Scientist: The target is a STAS/SEC14 domain-containing protein from Gammaproteobacteria: MSYKIKLIEELWQVHVIYHGIVTLEQRIQAVEDIVLDYADKLAPLKILVNVCDLQMILTLGEQRSFGEFLANHPRLSNAKVAVVHEPDYNPNLFIDTCAFNNGYRLAEFNRIKAAELWLSEP

The starting minibinder is: MLTPDQREEIRRAFRVAKRLSSDPPDELEEALELIMARYAGEPESGDQLARSIVRFLQPVARR

The two are predicted to dock like this:
């Protein structure tokens, strides 16, 4: 499995960890899995996306398409999203930019604890 | 903030990427412009950002 999704109950946050090669279809499926399992329970969704072990293989068109998909998803309109990446490499750099520019509420961090704290703020 | 040296490093990486990337050069240029516009005002050291942008521009089959 190229991703793993876990509810962190004490933080009321969903964590998704990507690893290795992840296709556009798998990224979309991860989002839909989170929505299906947690969107009704955890309104609003607070999501930590860990891309530290992700190998980026998407074209620029695919990256733009995914960023727009996130920003336009009706079940994610109130979500708060933290992307966690290694200090010297954010493989999501363009995806994050596209999503952010279309109104998606996200921020990037190079430490998991910083992301968790930010997600916990009102 | 990106230093002049970091901006020059990014420009060199971009020139290589335009020649070698399978993505269209105008899409690559636009992507870089959007990334730079979003992060240009960050008050912190740009070293990590610059390395991440250079990695984004790498011309091999990783995209």
């Amino acid at each position: 499995m190229s991703y793993k999704i876990k509810l962190i109950e004490e933080l009321w946050q969903v964590h998704v960890i990507y690893h290795g090669i992840v296709t556009l279809e798998q990224r979309i499926q991860a989002v839909e899995d989170i929505v299906l399992d947690y969107a009704d329970k955890l309104a609003p969704l607070k999501i930590l996306v860990n891309v530290c072990d992700l190998q980026m293989i998407l074209t620029l068109g695919e990256q733009r398409s995914f960023g727009e998909f996130l920003a336009n998803h009706p079940r994610l309109s109130n979500a708060k999203v933290a992307v966690v990446h290694e200090p010297d490499y954010n493989p999501n750099l363009f995806i994050d930019t596209c999503a952010f520019n279309n109104g998606y509420r996200l921020a990037e961090f190079n430490r998991i604890k910083a992301a968790e704290l930010w997600l916990s703020e009102p | 903030m990106l230093t002049p040296d970091q901006r020059e490093e990014i420009r060199r990486a971009f020139r290589v990427a335009k020649r070698l990337s399978s993505d269209p050069p105008d899409e690559l240029e636009e992507a870089l412009e959007l990334i730079m516009a979003r992060y240009a005002g960050e008050p912190e050291s740009g070293d990590q950002l610059a390395r991440s942008i250079v990695r984004f521009l790498q011309p091999v089959a990783r995209r």

How does it sit?

Colleague: Every structure and binding effect here is inferred by computation, not measured. The binder's L28, A31, I35 and F56, on its second and third helices, cover a hydrophobic patch formed by target L60, L93 and F94. Binder E30, R38 and R51 form salt bridges with target R64, E108 and D88, respectively. The third helix also follows the target's P87–N90 loop.

Scientist: A31F, R55F and R62Y: good idea or bad idea for binding?

Colleague: Bad idea; predicted binding drops sharply, so the start remains the incumbent. Binder F31 meets target L60 and F94 as alanine does, and F55 keeps target Y89, but binder D23 loses target L60. The ring at 31 may crowd the patch.

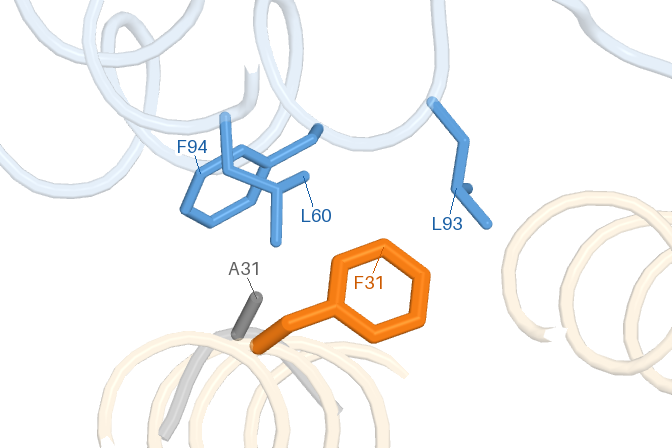
A31F beside target L60, L93 and F94, with the old side chain gray, the new orange and the target blue. Only one of the repeated predictions is pictured each time, with dashes for its possible hydrogen bonds; the description keeps to bonds found in a majority of the models.

Scientist: In the model, do L20R, Q48S and S52N tighten or loosen the complex?

Colleague: Neither; the modelled complex is about as tight, and the incumbent stays. Binder N52 hydrogen-bonds to more of the target loop's backbone, while S48 trades target N110 for the P87 backbone. Extra hydrogen bonds may merely replace those to water.

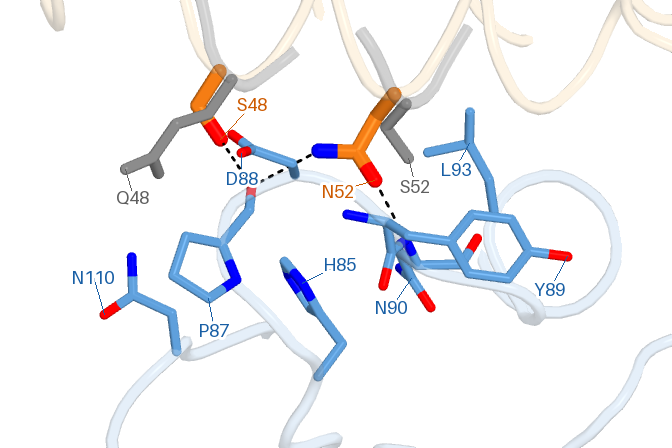
S52N and Q48S near target P87, Y89, N90 and N110.

Scientist: Predict the consequence of Y39F, S52L and V60Q for target engagement.

Colleague: Probably stronger engagement, and this becomes the incumbent. Binder L52 gives up a backbone hydrogen bond to nestle against target H85, D88, Y89 and N90. F39 keeps target L93 but releases E108, and Q60 makes no lasting contact. Added nonpolar burial may help, though no edit is isolated.

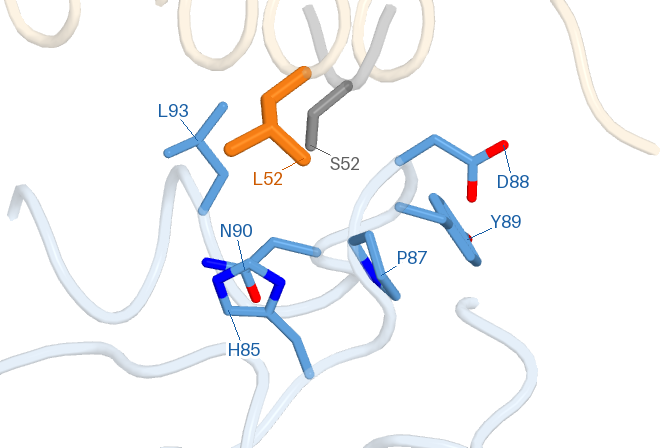
S52L among target H85, D88, Y89 and N90.

Scientist: Are E30Q, A31L and R62Q a good idea?

Colleague: No, predicted binding drops, and we keep the incumbent. Binder Q30 reduces the salt bridge with target R64 to a hydrogen bond. L31 keeps alanine's partners, but binder I35 loses target F94 and F56 loses target L60, again suggesting crowding.

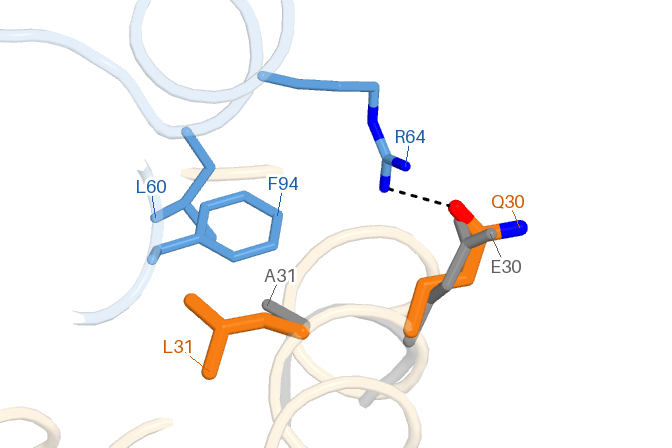
A31L and E30Q near target L60, R64 and F94.

Scientist: Do D23R, Q48L and R55M tighten or loosen things?

Colleague: They loosen the modelled complex and are dropped. Binder R23 and L48 lose the hydrogen bonds to the target backbone at L60 and P87, respectively, while M55 still rests on target Y89. Those lost polar anchors are a plausible cost.

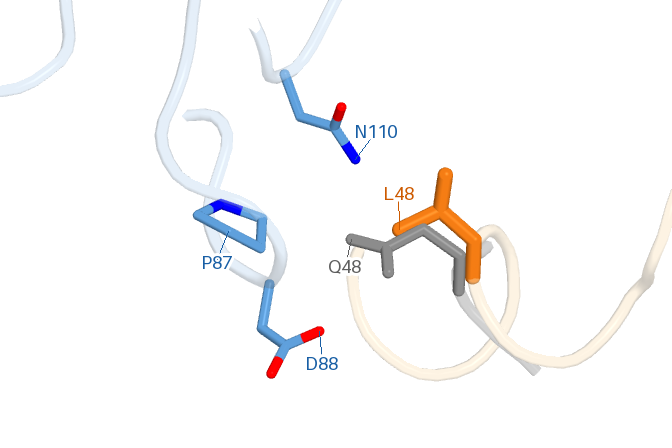
Q48L near target P87, D88 and N110.

Scientist: What do you predict for V54I, P59V and R63Q?

Colleague: Probably stronger engagement, giving a new incumbent. Unlike the proline, binder V59 packs against target M56 and Y89. Binder Q63 lies on target I57, which arginine only grazes, and hydrogen-bonds to the M56 backbone. Binder Q60 now reaches target L60 and Q63, while I54 stays off the interface. The wider footprint may explain the gain.

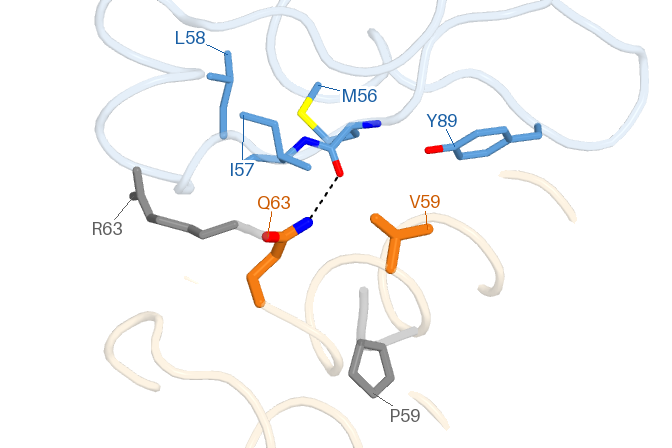
R63Q and P59V near target M56, I57 and Y89, with the old binder laid onto the new pose.

Scientist: D23E, L52N and Q60M: good or bad for binding?

Colleague: Neither, really. Predicted binding holds steady, as does the incumbent. Binder E23 keeps its bond to the target L60 backbone and adds T59. N52 swaps some loop packing for backbone hydrogen bonds, and M60 loses the bond to target Q63. Gains and losses may cancel.

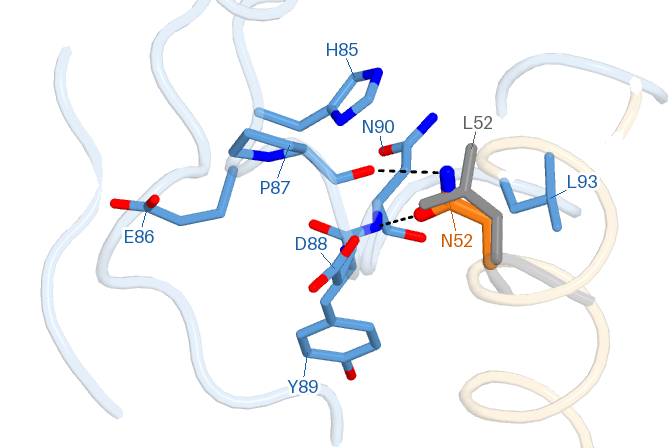
L52N against target H85, P87, Y89 and N90.

Scientist: Is the complex tighter or looser with A31K, I35M and F56W?

Colleague: Much looser in the model, so the incumbent stands. All keep their hydrophobic partners, but binder K31 puts positive charge near target R64, and binder D23 loses its backbone bond. Repulsion and extra bulk could both contribute.

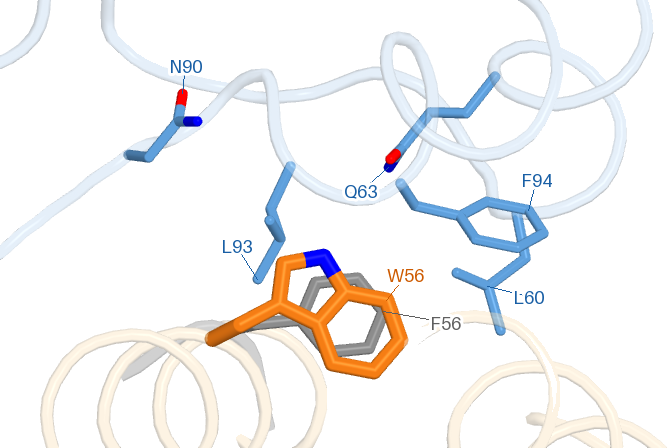
F56W beside target L60, L93 and F94.

Scientist: How should D23E, L32A and Q48R affect engagement?

Colleague: It probably weakens, so they are set aside. Binder E23 holds its backbone bond, but R48 loses the one to target P87. Position 32 has no lasting target contact; shrinking it might disturb the binder's own packing.

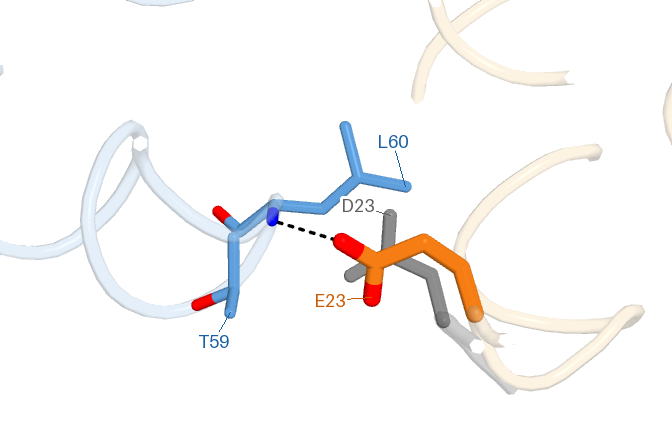
D23E beside target T59 and L60.

Scientist: Good idea or bad: R38V, Q48S and R55H?

Colleague: Bad; predicted binding falls steeply, leaving the incumbent in place. Binder V38 still touches target T97 and F100 but cannot hydrogen-bond to T97 or pair with E108. S48 loses contact, and H55 shifts from target Y89 to D88. Since Q48S appears earlier in a neutral design, I suspect the lost arginines more.

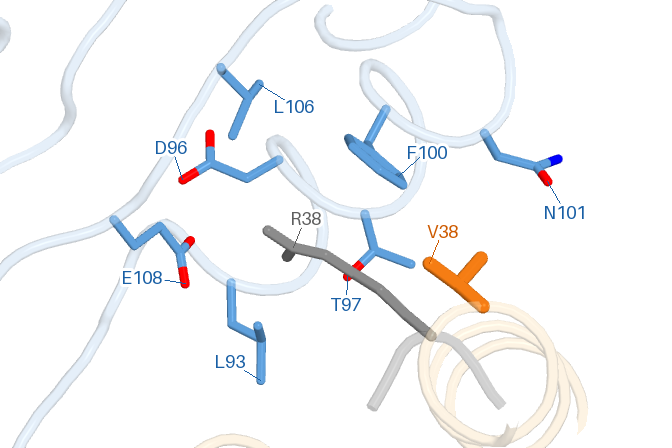
R38V near target T97, F100, N101 and E108.

Scientist: Do A31I, L34A and R38K tighten or loosen the complex?

Colleague: They loosen the modelled complex greatly and go no further. Binder K38 keeps the salt bridge to target E108 but loses T97 and F100, so charge alone may not replace arginine. I31 also loses target L60, and A34 only skims the surface, so the blame may be shared.

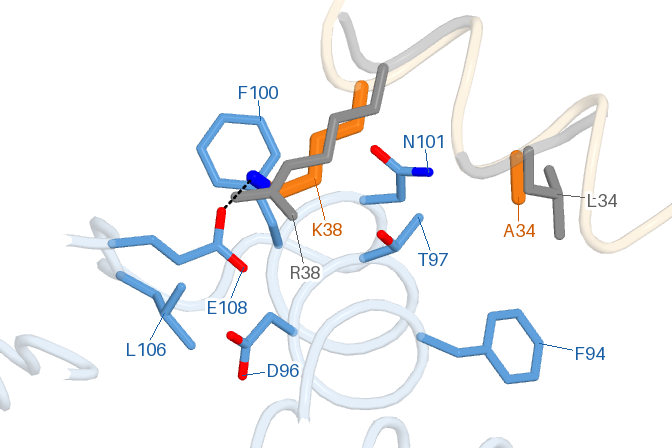
R38K and L34A near target T97, F100 and E108.

Scientist: Predict the effect of D23K, L28H and F39W.

Colleague: Probably far weaker engagement; the incumbent stays. Binder K23 loses target L60 entirely, H28 sets a polar ring against that leucine, and W39 leaves target L93 for E108. Each plausibly erodes the hold on the hydrophobic patch.

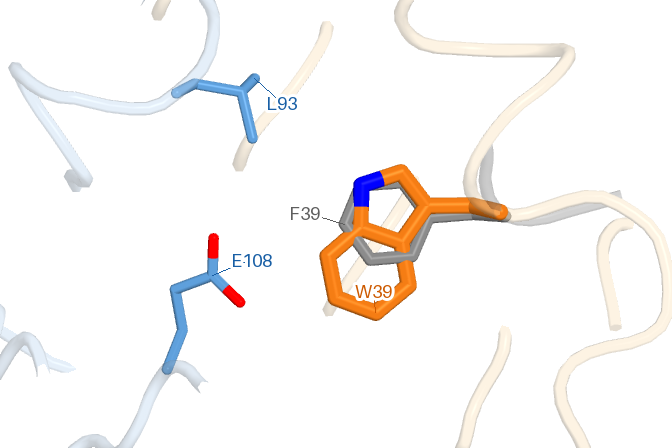
F39W near target L93 and E108.

Scientist: Would R38E, L52I and R55V be good for binding?

Colleague: No, predicted binding drops a long way, and none is kept. Binder E38 loses the salt bridge and now shares the charge of target E108. I52 leaves the target loop for L93, and V55 trades target Y89 for N90. Beta-branched side chains may fit this loop poorly.

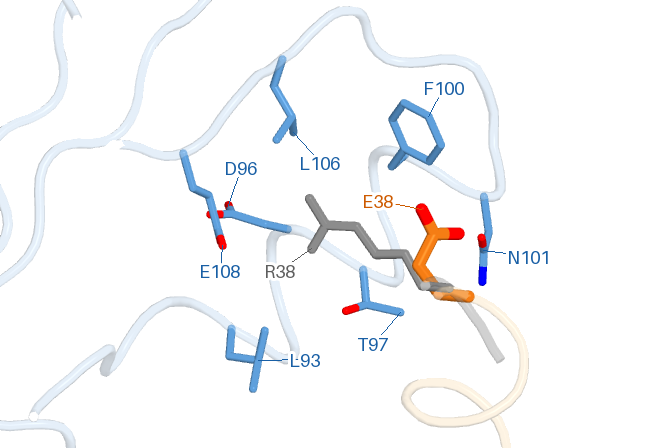
R38E near target T97, F100 and E108.

Scientist: Tighter or looser with E30Y, R38D and R51M?

Colleague: Predicted to be far looser, so the incumbent holds. The model cannot place this design reliably, leaving its contacts unknown. The edits remove the binder's salt-bridge partners for target R64, E108 and D88, a likely cause.

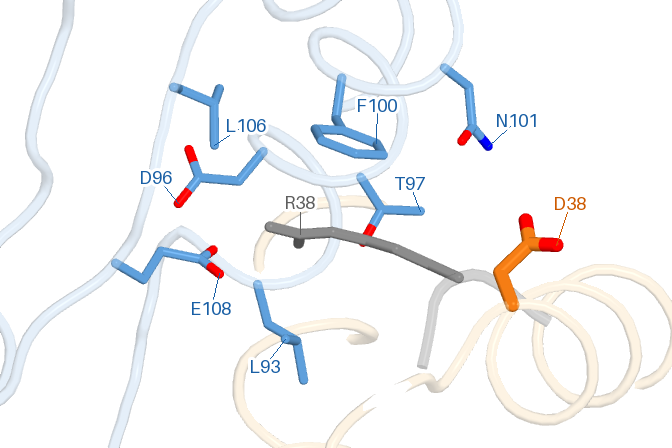
R38D near target T97, F100 and E108, with the variant laid onto the earlier design's pose.

Scientist: What follows for engagement from D23E, G41N and E42S?

Colleague: Probably no real change, and no new incumbent. Binder E23 again holds the target L60 backbone, while N41 and S42 sit in a loop without lasting target contact. Either acid seems acceptable at 23.

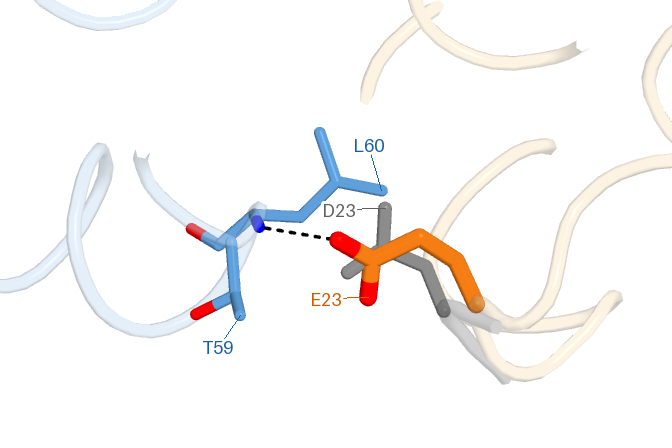
D23E next to target T59 and L60.

Scientist: D23M, A31I and R55M: good idea or bad?

Colleague: Bad idea; predicted binding plunges, and we stay with the incumbent. No trustworthy pose emerges. Methionine cannot reproduce binder D23's hydrogen bond, and isoleucine may crowd position 31, but neither explanation can be checked against contacts.

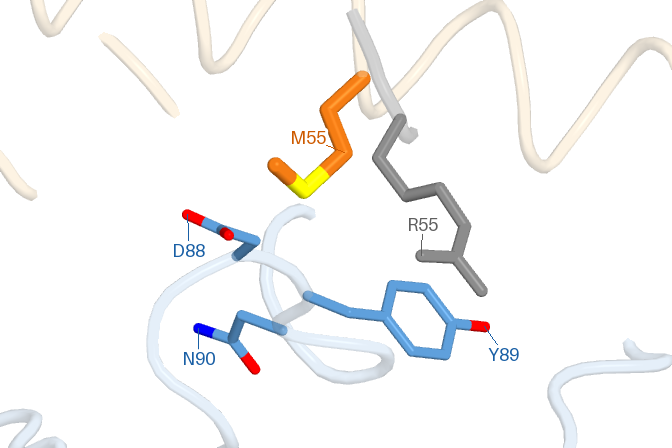
R55M near target D88, Y89 and N90, with the variant laid onto the earlier design's pose.

Scientist: Do D23L, E30D and F56L tighten or loosen the model?

Colleague: They are predicted to loosen it severely and are discarded. The pose is again uncertain. Binder L23 lacks the carboxylate, D30 has less reach toward target R64, and L56 may underfill the space between target L60, L93 and F94.

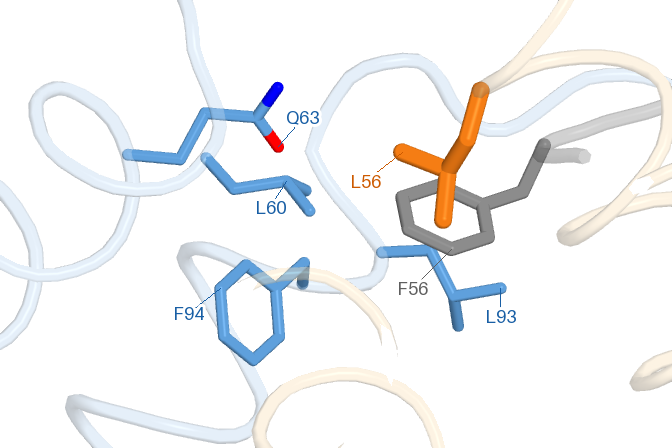
F56L near target L60, L93 and F94, with the variant laid onto the earlier design's pose.

Scientist: Predict what L52A, I53Q and Q60E do to engagement.

Colleague: Probably much weaker engagement, so the incumbent remains. Binder A52 loses the target loop, and E60 loses the hydrogen bond to target Q63. Q53 makes a largely noninterface hydrophobic position polar, which might unsettle the binder's fold.

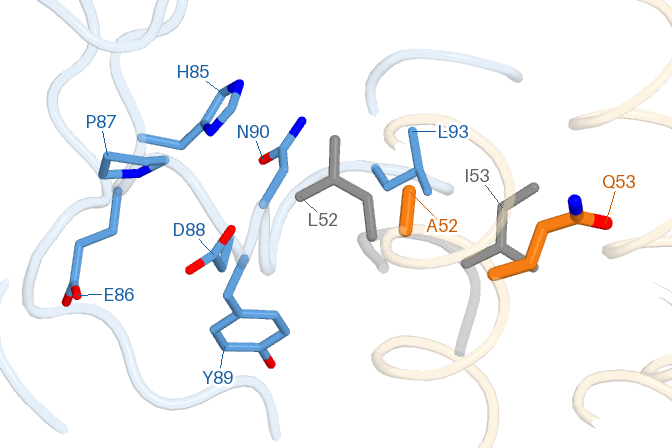
L52A and I53Q near target H85, Y89, N90 and L93.

Scientist: Which design is best overall?

Colleague: The one carrying Y39F, S52L, V60Q, V54I, P59V and R63Q, with a confidently modelled interface and stronger predicted binding than the start: MLTPDQREEIRRAFRVAKRLSSDPPDELEEALELIMARFAGEPESGDQLARLIIRFLQVQARQ

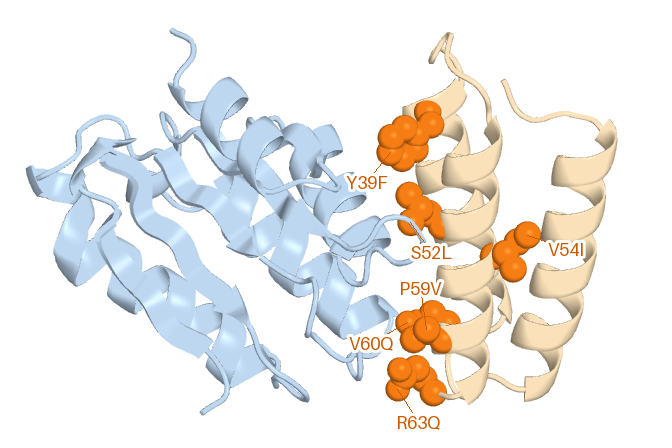
The final complex, with the target pale blue, the binder pale orange and side chains that differ from the start as orange spheres.

Scientist: So what does this target want from a binder?

Colleague: The predictions favor covering target L60, L93 and F94 with binder L28, I35, F39 and F56, keeping a small alanine at 31. Around that patch, they favor an acid at binder 23 for the target L60 backbone, E30 for target R64, R51 for target D88, and arginine at 38 for target T97, F100 and E108 together.

Along the target's P87–N90 loop, they favor binder Q48, R55 and leucine at 52, where asparagine also seems tolerated. Binder V59, Q60 and Q63 extend the interface toward target M56, I57 and Q63.

They disfavor bulk or positive charge at binder 31, losing the acid at 23, replacing R38 or R55, resizing F56, and alanine or isoleucine at 52. Because every design combines edits, these preferences for individual positions remain inferences.